# Side-chain requirements of a minibinder against the thioesterase PaaI

The binder covered a patch of the hydroxyphenylacetyl-CoA thioesterase PaaI, from Pseudomonadota, where an exposed strand edge runs beside a helical surface. Nothing was tested in an assay, and all structures and effects on binding were model predictions.

Target sequence: MSASEADALARRVADTMLSKEGTGPSWGLVIEESREGYARVRMLLRPDMANGHGIVHGGMIFSLADSAFAYACNSRNATTVAAHAAISFLSPAKVGETLIAEAVERSRSGRSGVYAVQVKADDGRTVAEFQGLSREIGGAIV

Starting minibinder, 74 residues: GRARRIFERLPKEEALRLAERIARENPGMPYALSMYPDGFARLILSGDRESLERYRREIEENYPGAEFEELEAN

Predicted structure:
Amino acid sequence: MSASEADALARRVADTMLSKEGTGPSWGLVIEESREGYARVRMLLRPDMANGHGIVHGGMIFSLADSAFAYACNSRNATTVAAHAAISFLSPAKVGETLIAEAVERSRSGRSGVYAVQVKADDGRTVAEFQGLSREIGGAIV
Amino acid sequence: GRARRIFERLPKEEALRLAERIARENPGMPYALSMYPDGFARLILSGDRESLERYRREIEENYPGAEFEELEAN
Repeated sequence: MSASEADALARRVADTMLSKEGTGPSWGLVIEESREGYARVRMLLRPDMANGHGIVHGGMIFSLADSAFAYACNSRNATTVAAHAAISFLSPAKVGETLIAEAVERSRSGRSGVYAVQVKADDGRTVAEFQGLSREIGGAIV
Repeated sequence: GRARRIFERLPKEEALRLAERIARENPGMPYALSMYPDGFARLILSGDRESLERYRREIEENYPGAEFEELEAN
């Protein structure tokens, strides 16, 4: 399979996942780019994601990063789930900001993959660093 | 119950502006975008049927080249 074919497949997989899942639309995810082993996803931070002081819940930031991770690790059309994920929060995020999560494959071994996701605000501030361990479980998405 | 609509072939910048307006006007209404290098986007909306029909009519009036698909969301 050529590189352009692999990237086209990755995009079709991500689009299919987004169209069928409840989570991405519920959170207002925008897939800016999807390629083999890679995804860039943005999310506008809404009032319903924050506490009473306008600080966005860390769980929402984790959810954005986890979604970008999911699109990246499923990009080859082998159904893949998270085996482990960890996040470090580096800066608070507030309602009205747009966050961009960029997921990059770091390595693969057998059915396992390691992905790094950096979450940045639109002013360039790093909000979070996330690492996911993926596991292929058989089957295809498209 | 909830319905889901997919709008294809929206101009990318217009789709983003529309999605942000929808989010402002309808806090918590699910939406998602896929943005493509050719300058077009796919907008997914989920919500009550009345709200979706209002946005569908607006989209059809302003972007007659847009195509749509209805999905079972419930």

The binder's second strand paired with the target through backbone hydrogen bonds, from Y31 to target P25 and G28, from L33 to target L29 and I31, and from M35 to target I31. Nearby, S34, Y36 and R42 hydrogen-bonded to target D15. A script chose the swaps, and each mutant was built from and compared with the current lead. Residues belong to the binder unless marked as the target's.

## 1. P30->R and M35->L

This pair of swaps was predicted to improve binding greatly, and the mutant became the current lead. R30 lay against target P25 and S26 as proline had, despite the like charge of nearby target R46. L35 kept methionine's backbone bonds and its packing against target V30 and E32, while L16 shifted from target R42 to target V30. Removing proline may have regularized the strand, or the less flexible leucine may have settled more readily, but neither swap was tested alone.

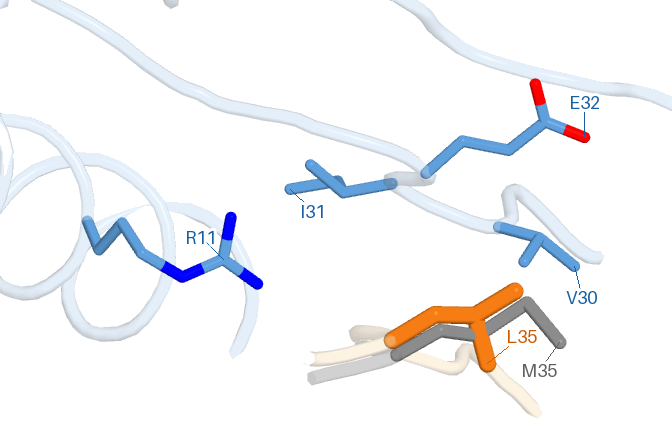
The M35->L swap, with the old side chain gray, the new one orange, and target R11, V30, I31 and E32 blue. In every panel, a dashed line is a polar contact in that particular model; a bond that most other predictions lack is treated as absent in the text.

## 2. R42->A and L71->N

With R42->A and L71->N, computed binding went down. On the third strand, R42 had rested against target D15 and hydrogen-bonded to its backbone, and alanine did neither. Loop residue L71 had only grazed target S19, so losing the arginine was the likelier cause.

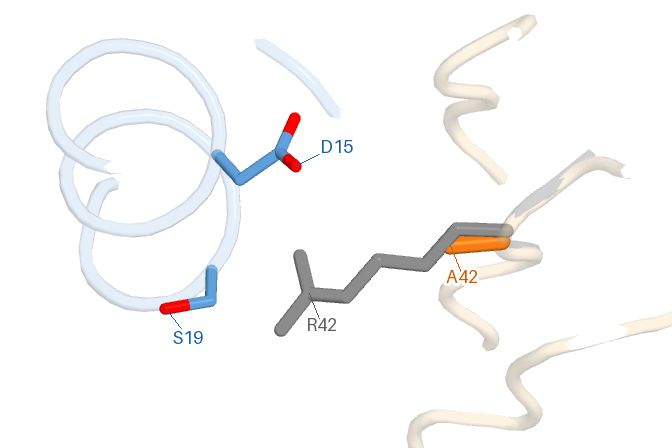
The R42->A swap beside target D15 and S19.

## 3. L33->I and L71->H

The mutant carrying L33->I and L71->H scored about level with the current lead and was not kept. Isoleucine, a hydrophobic residue well suited to strands, preserved the backbone pairing and the packing against target V30. Histidine gave up only a marginal contact with target S19.

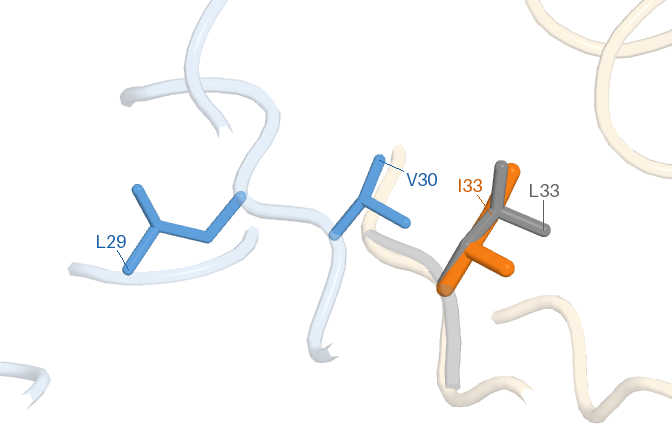
The L33->I swap beside target L29 and V30.

## 4. R4->V, L33->I and R42->F

Together, these swaps were predicted to impair binding. On the first strand, valine lost the hydrogen bonds from R4 to the backbone of target S19 and E21. F42 still touched target D15 but could not bond to it. Since I33 kept leucine's contacts, the missing arginines probably explained the decline.

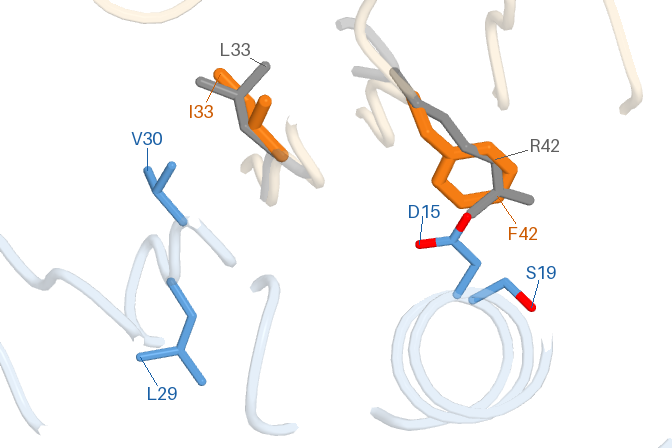
The L33->I and R42->F swaps with target D15, S19, L29 and V30.

## 5. S34->A and R42->V

The calculation strongly disfavored S34->A with R42->V, and could not place the binder reliably. Both original side chains had hydrogen-bonded to target D15, and neither replacement has a polar group. The combined loss plausibly undermined the hold on the target helix.

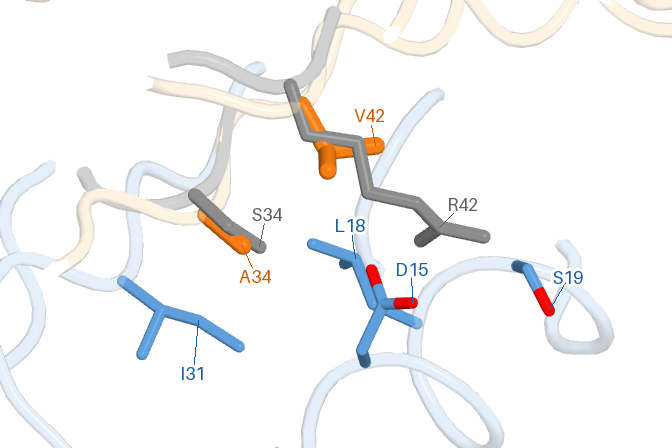
The S34->A and R42->V swaps with target D15, L18, S19 and I31.

## 6. L16->H and L33->D

Computed binding fell sharply with L16->H and L33->D, and no dependable complex emerged. L16, on the first helix, and L33 had both packed against target V30. Polar replacements, particularly a charged aspartate, would be costly to shield from water against that valine.

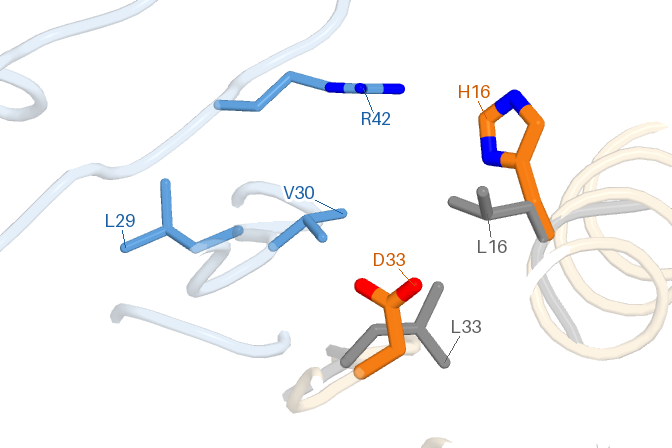
The L33->D and L16->H swaps, laid onto the earlier design's pose, with target L29, V30 and R42.

## 7. R4->V and R42->L

The mutant with R4->V and R42->L was predicted to bind worse. V4 merely brushed target S19, and L42 met target D15 without a hydrogen bond. I6 gained contact with target S19, while L16 left target V30. Nonpolar contact again seemed a poor substitute for the arginines' bonds to the target backbone.

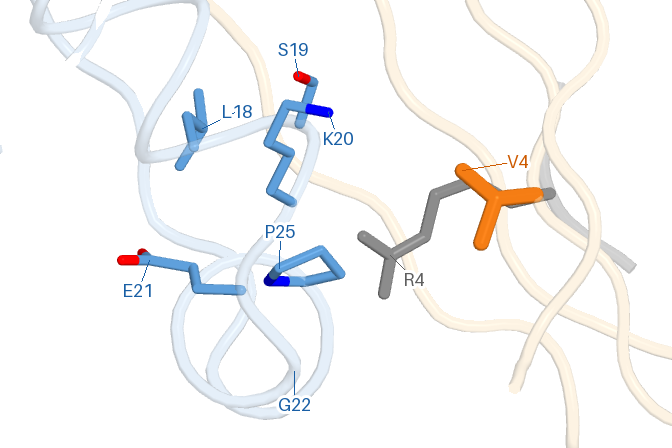
The R4->V swap near target L18, S19, K20 and E21.

## 8. L33->I, Y36->L and P37->F

This combination scored far below the current lead, with its placement left uncertain. Y36 had lain against target R11 and hydrogen-bonded to target D15, while loop residue P37 had scarcely reached target R11. Because I33 had been tolerated before, suspicion fell on losing the tyrosine, the loop-stiffening proline, or both.

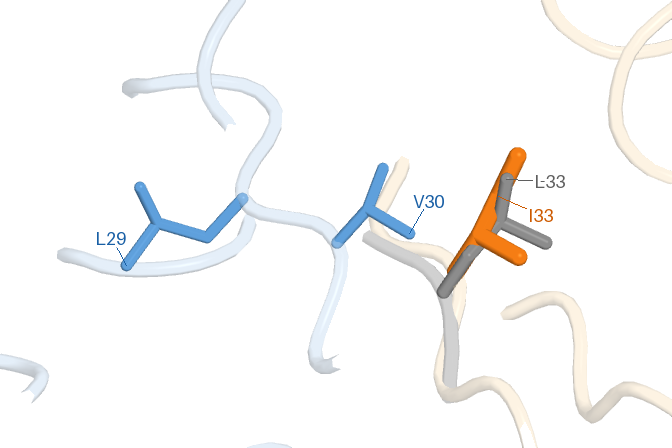
The L33->I swap, superimposed on the earlier design's pose, with target L29 and V30.

## 9. R30->H, L33->Y and S34->Y

These second-strand swaps were predicted to impair binding severely, and gave no trustworthy bound structure. R30 had contacted target P25 and S26, L33 target V30, and S34 target D15. The bulky tyrosines may have crowded the strand pairing, although a contribution from histidine could not be excluded.

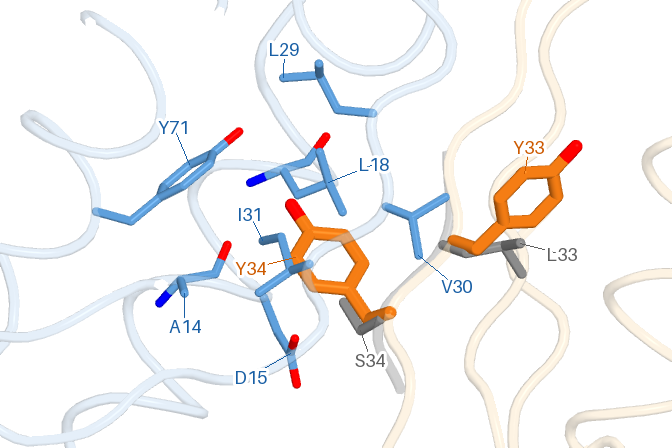
The L33->Y and S34->Y swaps, laid onto the earlier design's pose, near target D15, L18, V30 and I31.

## 10. L33->E and S34->F

L33->E with S34->F was heavily disfavored by the calculation, which settled on no clear binding mode. In the previous arrangement, glutamate would bring charge against target V30, and phenylalanine would put a large ring where a small hydroxyl had bonded to target D15. Either could have disrupted the interface.

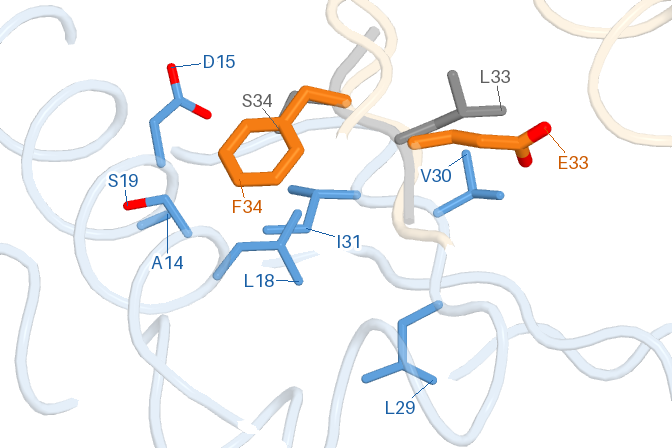
The L33->E and S34->F swaps, overlaid on the earlier design's pose, near target D15, L18, L29 and V30.

## 11. L35->T and E60->L

Computed binding went down with L35->T and E60->L. Threonine kept the backbone pairing with target I31 but lost the packing against target V30 and E32 and the backbone bond to target R11. Position 60, on the second helix, had no lasting target contact in either form, which pointed to the shorter, more polar residue at 35.

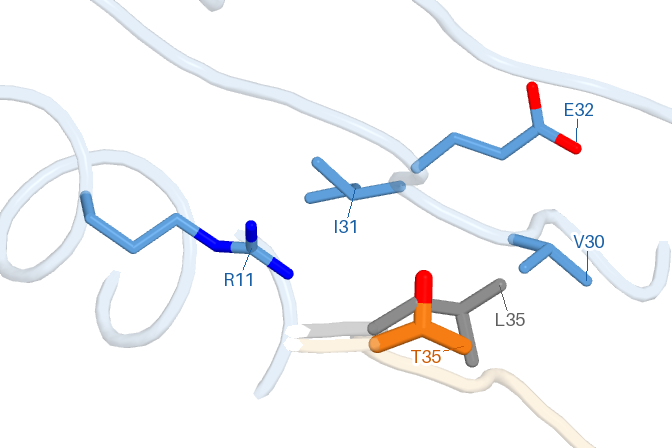
The L35->T swap with target R11, V30, I31 and E32.

## 12. R5->Y, L33->I and L71->H

This mutant was predicted to bind better and became the current lead, carrying all three swaps forward. I33 retained leucine's contacts, H71 grazed target S19, and Y36 regained packing against target D15. Mutant 3 had differed only in lacking R5->Y, which suggested that this swap supplied the gain. However, neither residue at this first-strand position steadily touched the target, so the contacts did not explain it.

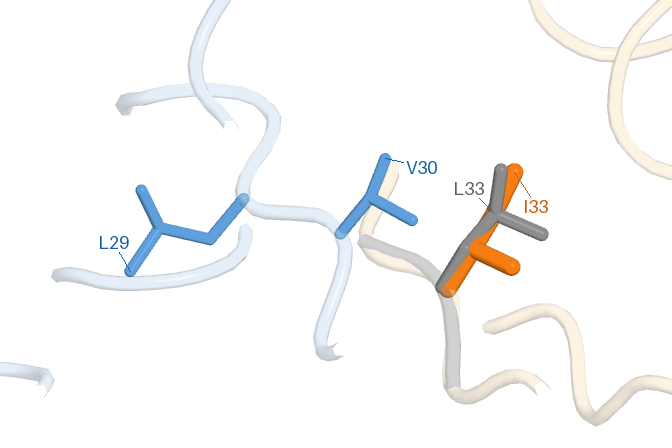
The L33->I swap next to target L29 and V30.

## 13. R4->V, R30->Y and L35->Q

With these swaps, the mutant scored far below the current lead and could not be positioned with confidence. Valine could not supply R4's bonds to target S19 and E21, glutamine made the partner of target V30 and E32 polar, and tyrosine changed the surface facing target P25 and S26. Their individual effects were unresolved.

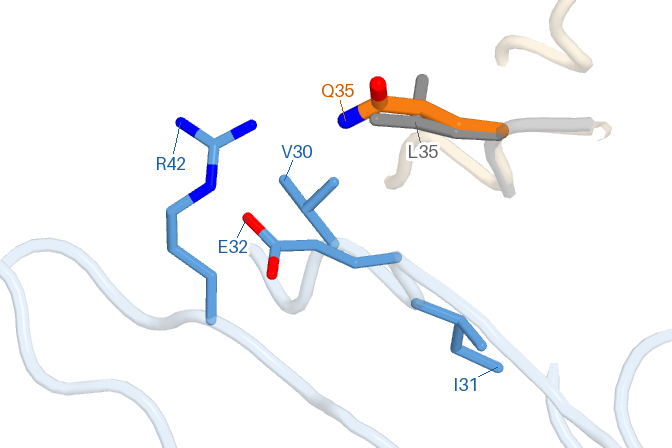
The L35->Q swap, laid onto the earlier design's pose, with target V30, I31, E32 and R42.

## 14. I33->F and S34->A

The mutant bearing I33->F and S34->A was predicted to bind much worse, with no reliable docked structure. Alanine removed the hydroxyl that had bonded to target D15. Phenylalanine remained hydrophobic, but may have been too large to sit against target V30 with the strands paired.

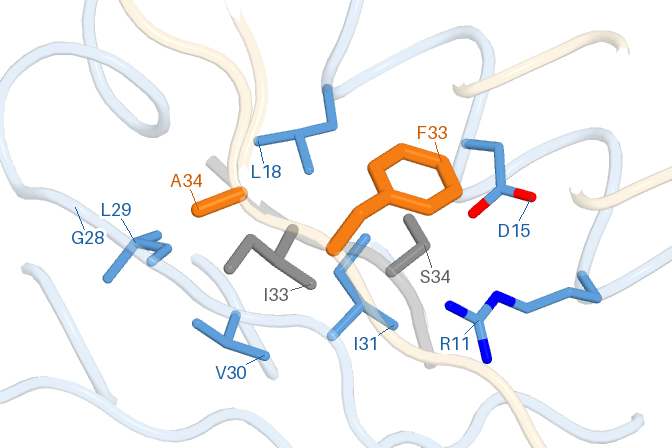
The I33->F and S34->A swaps near target D15, L29, V30 and I31.

## 15. Y31->F and N74->P

The calculation disfavored Y31->F with N74->P. F31 kept the backbone bond to target P25 and the packing against target G28, and the terminal residue skimmed target K20 before and after. I6 even gained contact with target S19, so the contacts left the decline unexplained.

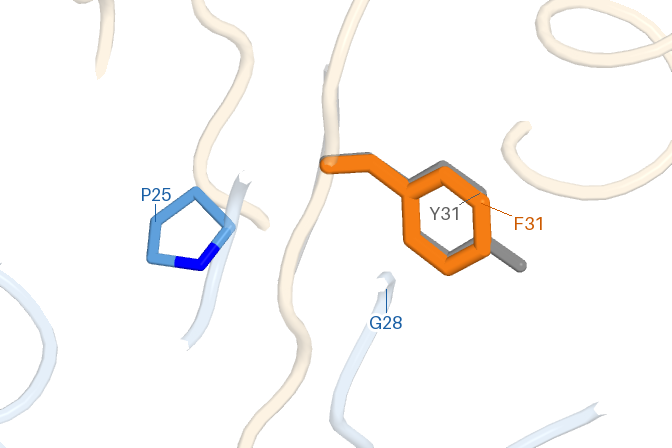
The Y31->F swap beside target P25 and G28.

## 16. I33->L and R42->I

I33->L and R42->I together lowered computed binding. The restored leucine made the same contacts as isoleucine, whereas I42 touched target D15 without arginine's hydrogen bond to its backbone. That loss was the probable cause, in keeping with the earlier replacements of R42.

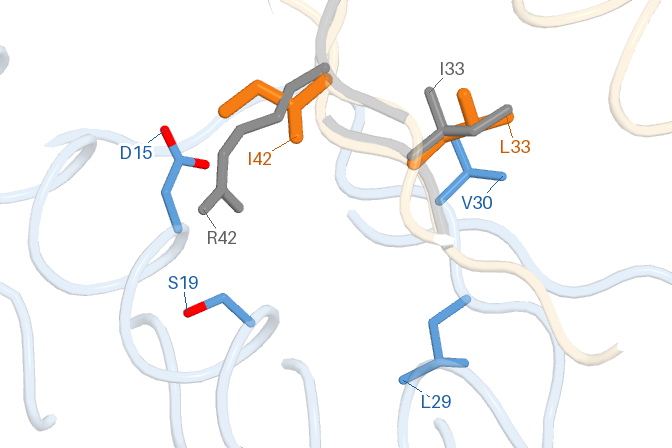
The I33->L and R42->I swaps with target D15, S19, L29 and V30.

## 17. A32->L and H71->Y

The pairing of A32->L with H71->Y was predicted to impair binding greatly, leaving the binder's position in doubt. A32 had nestled against target L18 and P25, whereas H71 was peripheral. Leucine probably needed more room than the alanine methyl had occupied, pushing the strands apart.

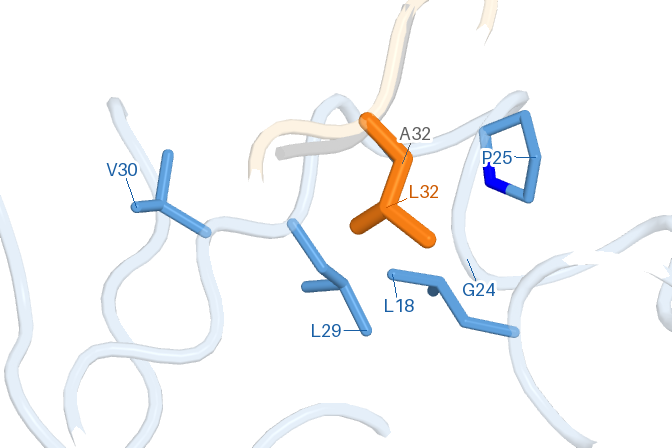
The A32->L swap, superimposed on the earlier design's pose, near target L18, G24 and P25.

## 18. R4->Y and I33->Y

Computed binding dropped steeply with R4->Y and I33->Y, and no convincing complex was obtained. Tyrosine was unlikely to reproduce arginine's bonds to both target S19 and E21. At position 33, an aromatic ring may again have fitted poorly against target V30.

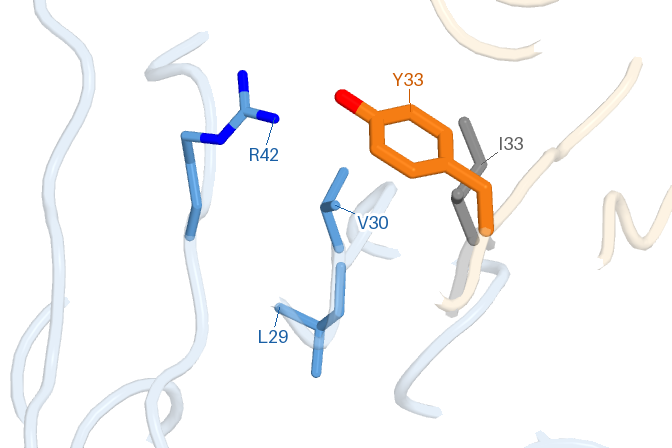
The I33->Y swap, overlaid on the earlier design's pose, with target L29, V30 and R42.

## What the predictions favored

Mutant 12 was the best design overall, combining R5->Y, P30->R, L33->I, M35->L and L71->H. It was predicted to bind far better than the start, through a confidently modelled interface.

Final sequence: GRARYIFERLPKEEALRLAERIARENPGMRYAISLYPDGFARLILSGDRESLERYRREIEENYPGAEFEEHEAN

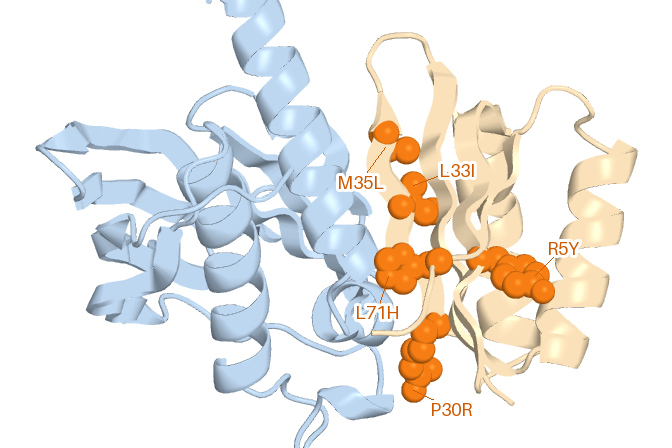
The whole final complex, with the target pale blue, the binder pale orange, and side chains that differ from the start as orange spheres.

The predictions favored a binder strand paired with the target backbone at P25, L29 and I31. Along it, they preferred a small A32 against target L18 and P25, leucine or isoleucine at 33 against target V30, and leucine at 35 over target V30 and E32. Polar side chains held the neighboring surface, with S34, Y36 and R42 bonding to target D15, and R4 to the backbone of target S19 and E21. R30, Y31 and Y5 also belonged to the preferred design, though their side-chain roles were less clear.

Most of these preferences were inferred from combined swaps. Within that limit, the predictions argued against added bulk at 32 or 34, charged or aromatic residues at 33, polar residues at 35, and removal of the hydrogen-bonding groups at 4, 34, 36 and 42.